# Substitutions in a nanobody against a Burkholderiales DUF4936 protein

The starting design was a 112-residue nanobody (VHH) with no reliably predicted position on its target, a DUF4936 domain-containing protein from Burkholderiales. All structures and binding effects described here were computed, and none was measured in a laboratory.

Target sequence: MSDDFAALTATLPRSLFVYYRVPLAHQAAAREAINEIQQRLHEEHPGLTTRLMQRADTLEGSPEATWMEVYEHPNGVNAACEARLRDLADALPQGLIGARHVETFCPMASGL

Starting nanobody: EVQLVESGGGLVQAGGSLRLSCVASGITISNRNLAWYRQPPGNERDWVATIMGTLKLYADSVKGRFTVSRDNAKNTLYLQMNSLEPEDTATYYCWDNALKIWGQGTLVTVSS

Numbering is sequential along each chain and follows no antibody scheme. Each candidate was built from, and compared with, the best design so far, called the reference.

## 1. L57F

L57F, in CDR2, was predicted to diminish binding. Neither leucine nor the larger aromatic phenylalanine gave a dependable pose, so no contacts explained the decline.

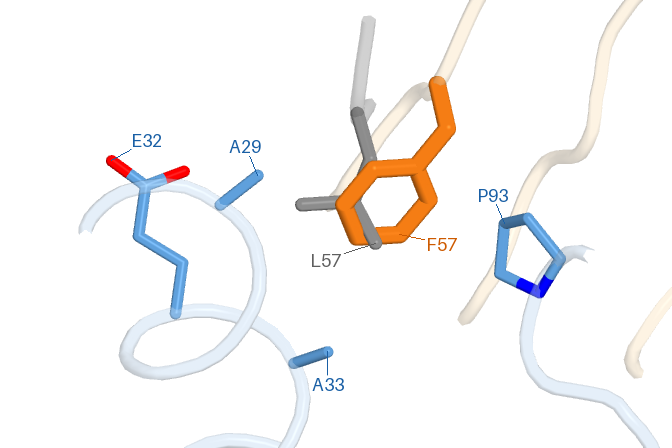
L57F with target Ala29, Glu32, Ala33 and Pro93, showing the old side chain in gray, the new one in orange and target residues in blue. Each close-up shows one of several predicted models, with close polar atoms joined by dashes; the discussion ignores those that don't recur across predictions.

## 2. L55E/L57M

The CDR2 pair L55E/L57M was predicted to be damaging. One leucine became acidic and the other a flexible methionine, but the nanobody's placement stayed uncertain, leaving the cause unclear.

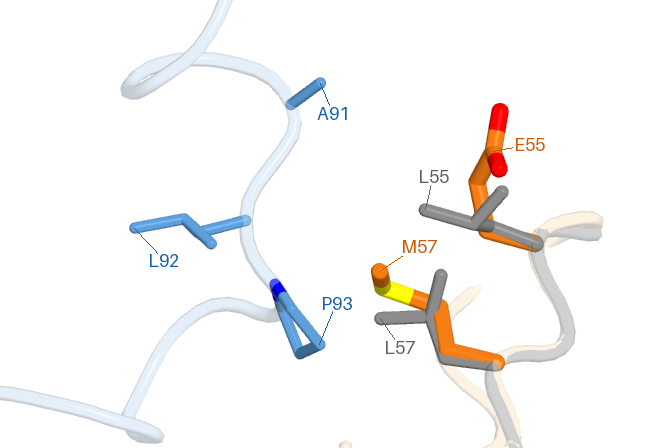
L55E/L57M with target Ala91, Leu92 and Pro93, the old binder overlaid on the new pose.

## 3. N97Y

In CDR3, N97Y was predicted to diminish binding. Exchanging a small amide for a bulky phenol left the complex unresolved, with no trustworthy contacts to interpret.

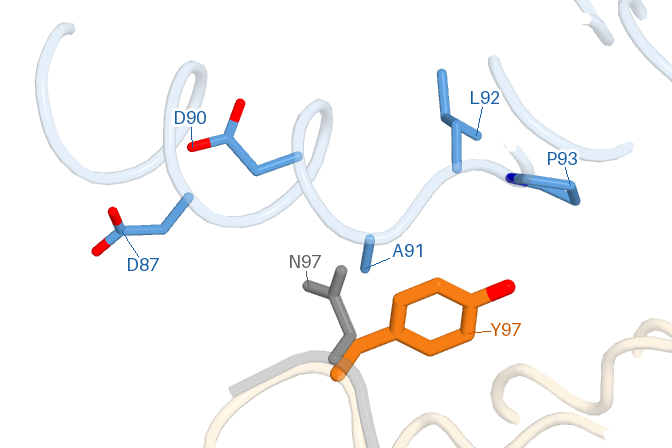
N97Y with target Asp87, Asp90, Ala91, Leu92 and Pro93.

## 4. L55R/Y58W

L55R/Y58W, both in CDR2, was predicted to be damaging. Adding a positive charge and a larger ring produced no clear binding mode, and the starting design remained the reference.

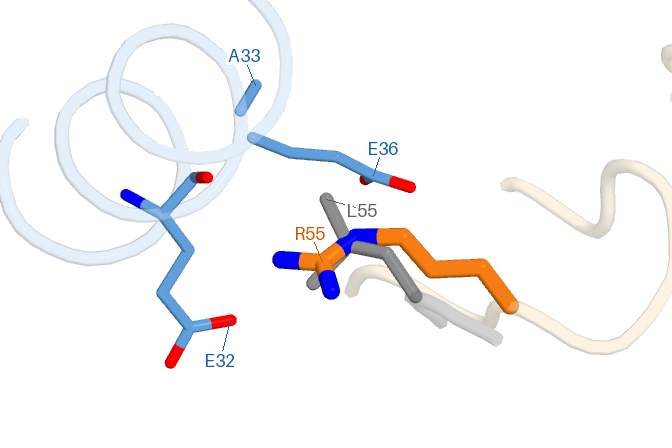
L55R with target Glu32, Ala33 and Glu36.

## 5. N33P

N33P, in CDR1, was predicted to boost binding greatly. With Asn33 the nanobody had no settled position; now it had one, with Pro33 resting against target Ala91. Proline's nonpolar ring suits an alanine methyl group, and its restricted backbone may also have steadied the loop.

In this pose, binder Met52 lay against target Glu36, Arg40 and Leu88, and binder Leu55 against target Glu32, Ala33 and Glu36. N33P was carried forward.

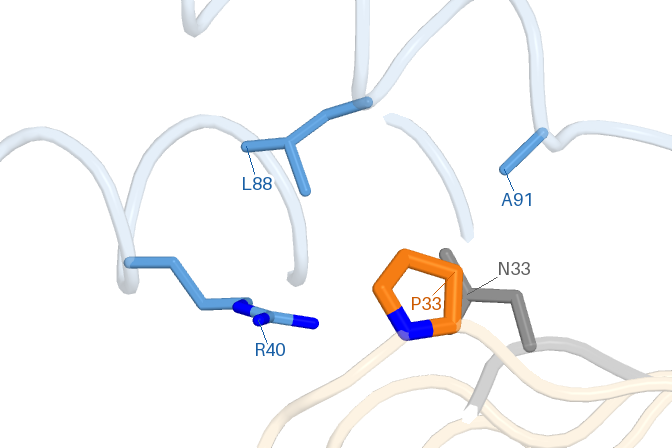
N33P with target Arg40, Leu88 and Ala91.

## 6. R32Y/M52N

R32Y/M52N, spanning CDR1 and CDR2, was predicted to be severely damaging. In the reference, binder Arg32 only grazed target Arg40, whereas Met52 sat against target Glu36, Arg40 and Leu88. The candidate could no longer be placed reliably. Lost methionine packing was a plausible cause, although this pair did not separate the two effects.

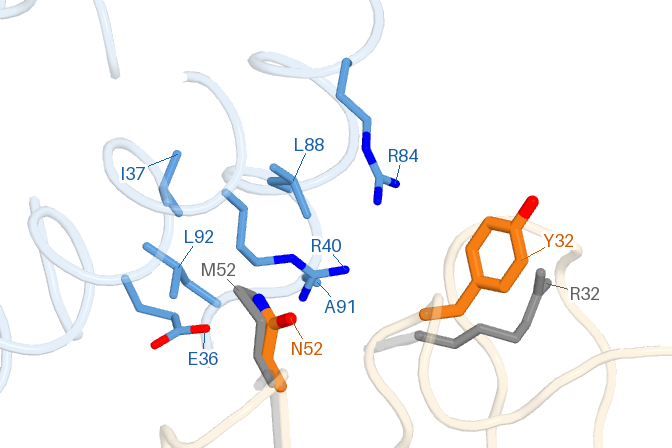
R32Y/M52N overlaid on the earlier pose, with target residues including Glu36, Arg40 and Leu88.

## 7. N31G/P33N

The CDR1 combination N31G/P33N was predicted to diminish binding sharply. Binder Asn31 had made a backbone hydrogen bond with target Arg40, and Pro33 had met target Ala91; afterwards, no dependable pose remained. Undoing the helpful proline probably contributed, though glycine's share could not be judged from this candidate.

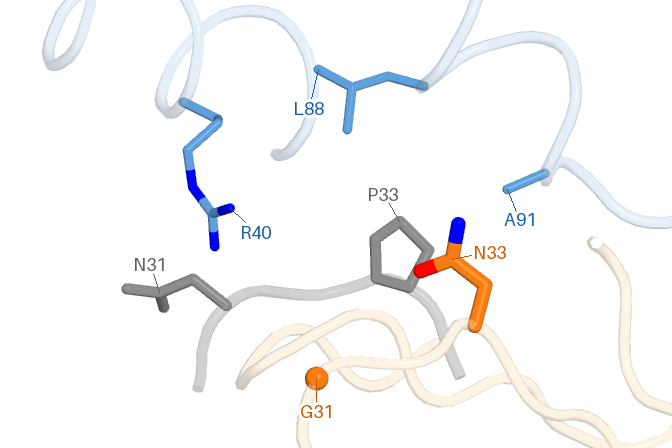
N31G/P33N with target Arg40, Leu88 and Ala91.

## 8. G53Q/L55I

G53Q/L55I, in CDR2, was predicted to be highly damaging. Binder Gly53 had brushed target Glu36 and Arg40, while Leu55 covered target Glu32, Ala33 and Glu36. With both replaced, the placement became uncertain. Isoleucine branches closer to the backbone than leucine and may have fitted that helix poorly, but the glutamine could equally have been responsible.

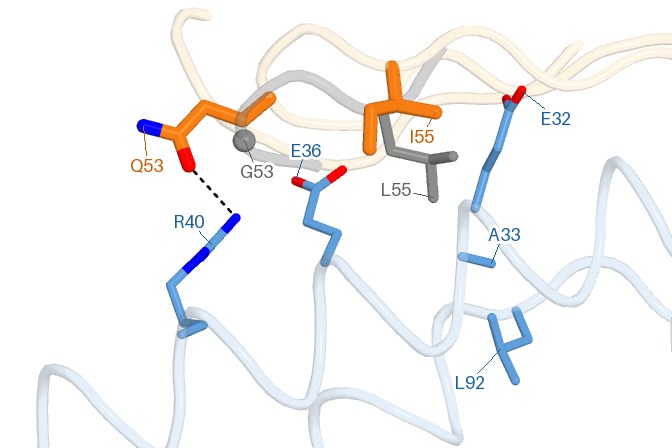
G53Q/L55I with target Glu32, Ala33, Glu36, Arg40 and Leu92.

## 9. G53R

G53R, in CDR2, was predicted to be advantageous. Where glycine had made only glancing contact, Arg53 formed a salt bridge with target Glu43 and a backbone hydrogen bond with target Glu36, and lay along target Arg40. That brought two positive charges close together, a cost apparently outweighed by the new interactions.

Binder Met52 also changed partners, leaving target Glu36, Arg40 and Leu88 for the nonpolar Ile37, Ala91 and Leu92. The reference now carried N33P/G53R.

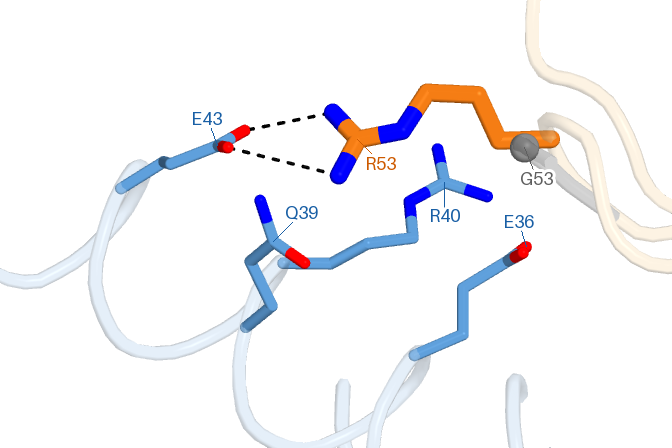
G53R with target Glu36, Gln39, Arg40 and Glu43.

## 10. M52N

On its own, the CDR2 substitution M52N was predicted to diminish binding drastically. Methionine had nestled against target Ile37, Ala91 and Leu92, and asparagine left no convincing pose. A short, polar amide probably could not fill this hydrophobic patch, which also supported the suspicion raised by candidate 6.

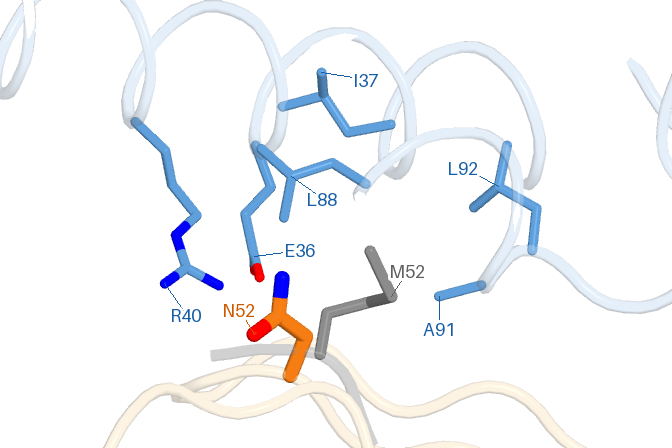
M52N overlaid on the earlier pose, with target residues including Ile37, Leu88, Ala91 and Leu92.

## 11. M52R/R53N

M52R/R53N, at adjacent CDR2 positions, was predicted to be strongly damaging. It replaced both the methionine facing target Ile37, Ala91 and Leu92 and the arginine paired with target Glu43, and the complex became ill defined. An arginine one position earlier evidently did not compensate, perhaps because its charge would face nonpolar residues.

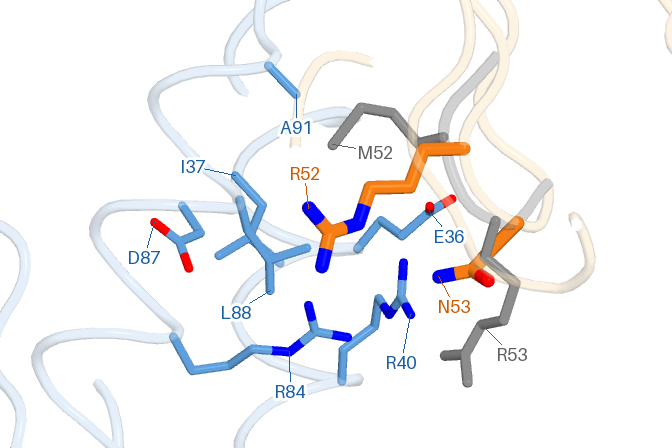
M52R/R53N overlaid on the earlier pose, with target residues including Glu36, Ile37, Arg40 and Ala91.

## 12. N31D/L55K

N31D in CDR1 together with L55K in CDR2 was predicted to diminish binding greatly. Binder Asn31 had shared a backbone hydrogen bond with target Arg40, while Leu55 touched target Glu32 and Ala33 and had a backbone hydrogen bond with Glu36. The new charges looked complementary to the target's, yet no reliable pose survived. Leucine's nonpolar packing may have mattered more than possible salt bridges, though neither substitution was tested alone.

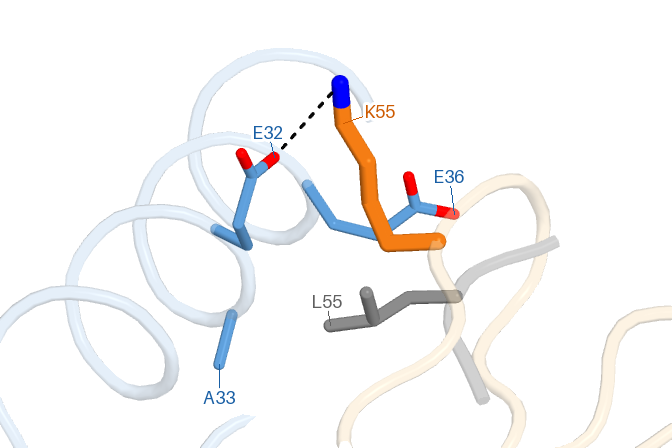
L55K with target Glu32, Ala33 and Glu36.

## 13. N31T/L57W

N31T/L57W, across CDR1 and CDR2, was predicted to be very damaging. Binder Leu57 had leaned on target Pro93, and Asn31 had held its backbone bond with target Arg40; the candidate's contacts could not be assigned. Tryptophan may have been too bulky beside the target loop, or branched threonine may have disturbed CDR1.

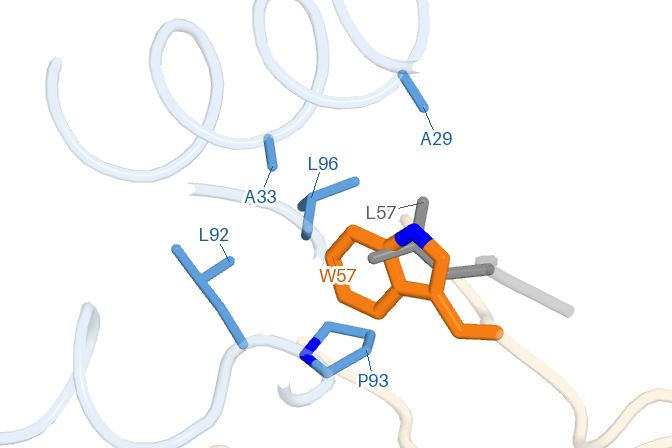
L57W with target Ala29, Ala33, Leu92, Pro93 and Leu96.

## 14. N31G/Y58V

N31G/Y58V, across CDR1 and CDR2, was predicted to boost binding. Gly31 kept the backbone hydrogen bond with target Arg40, which needed no binder side chain. Neither tyrosine nor valine at binder position 58 touched the target consistently.

Elsewhere, binder Leu57 gained contact with target Ala29 and Leu96, and Met52 traded target Ile37, Ala91 and Leu92 for Leu88. The benefit may have come from this repacking, but it could not be credited to either substitution alone. Both entered the reference. In hindsight, losing proline looked the likelier problem in candidate 7.

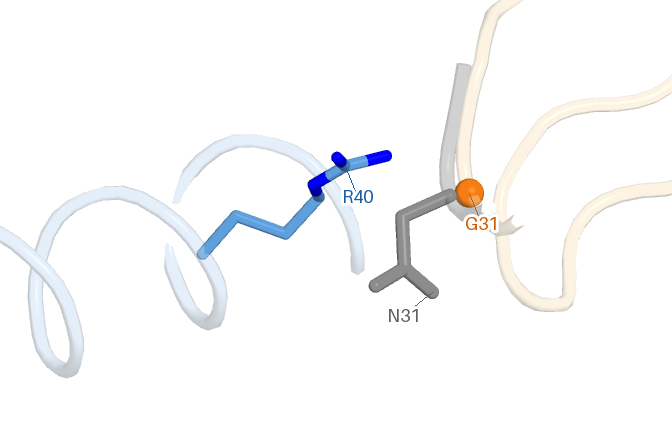
N31G with target Arg40.

## 15. P33T

In CDR1, P33T was predicted to be severely damaging. Proline had still rested on target Ala91, and with threonine the nanobody lost its defined placement. Like asparagine, threonine is polar and lacks the ring, suggesting that proline's rigidity, nonpolar surface or both were important.

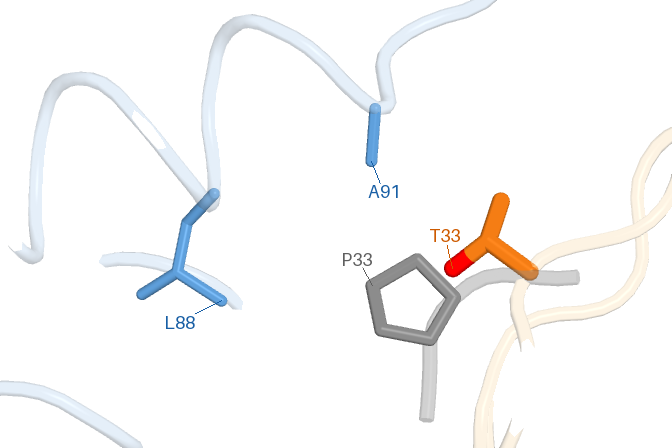
P33T with target Leu88 and Ala91.

## 16. R53S/K100N

R53S/K100N, in CDR2 and CDR3, was predicted to diminish binding steeply. Binder Arg53 and Lys100 had formed salt bridges with target Glu43 and Asp90, respectively. Their shorter, neutral replacements gave no credible pose. Lost charge pairing was a reasonable explanation, although the weight of each bridge remained unknown.

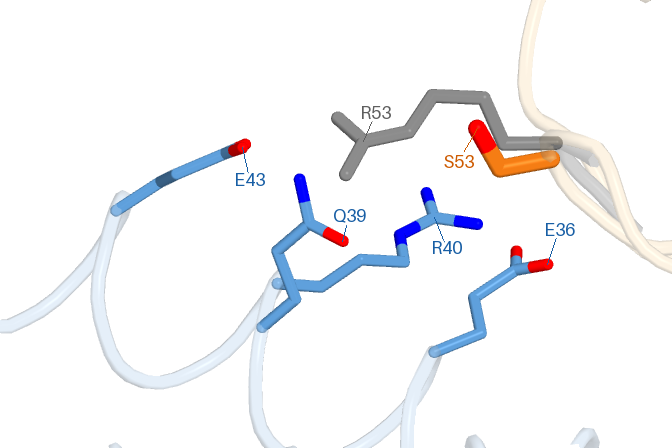
R53S overlaid on the earlier pose, with target Glu36, Gln39, Arg40 and Glu43.

## What the predictions favored

The best design was candidate 14, carrying N31G/N33P/G53R/Y58V. It had a confidently modelled interface and was predicted to bind far better than the start.

Final nanobody: EVQLVESGGGLVQAGGSLRLSCVASGITISGRPLAWYRQPPGNERDWVATIMRTLKLVADSVKGRFTVSRDNAKNTLYLQMNSLEPEDTATYYCWDNALKIWGQGTLVTVSS

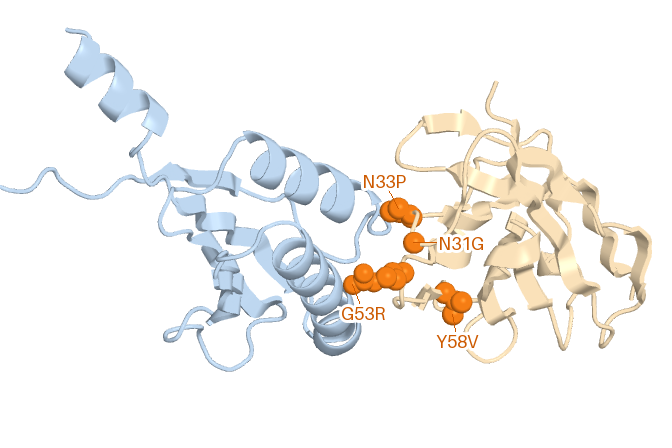
The final complex, with the target pale blue, the binder pale orange and side chains that differ from the start as orange spheres.

The predictions favored nonpolar packing flanked by positive charges. The clearest evidence, from single substitutions, supported binder Pro33 against target Ala91, a long hydrophobic Met52 near target Leu88, and Arg53 reaching target Glu43.

Other preferences were inferred from contacts and paired substitutions. Leucine suited binder position 55, against target Glu32 and Ala33, and position 57, against target Ala29, Pro93 and Leu96, with framework Trp47 also meeting Pro93. Target Glu36 was hydrogen bonded to binder Arg53, Thr54 and Leu55, largely through backbone, and glycine sufficed at binder position 31 for the bond with target Arg40. In CDR3, Asn97 offered target Asp90 a hydrogen bond and Lys100 offered it a salt bridge.

The predictions argued against replacing binder Pro33 or making position 52 polar. Less directly, they disfavored charged residues at 55, bulky aromatics at 57, and removing the positive charges at 53 and 100 together.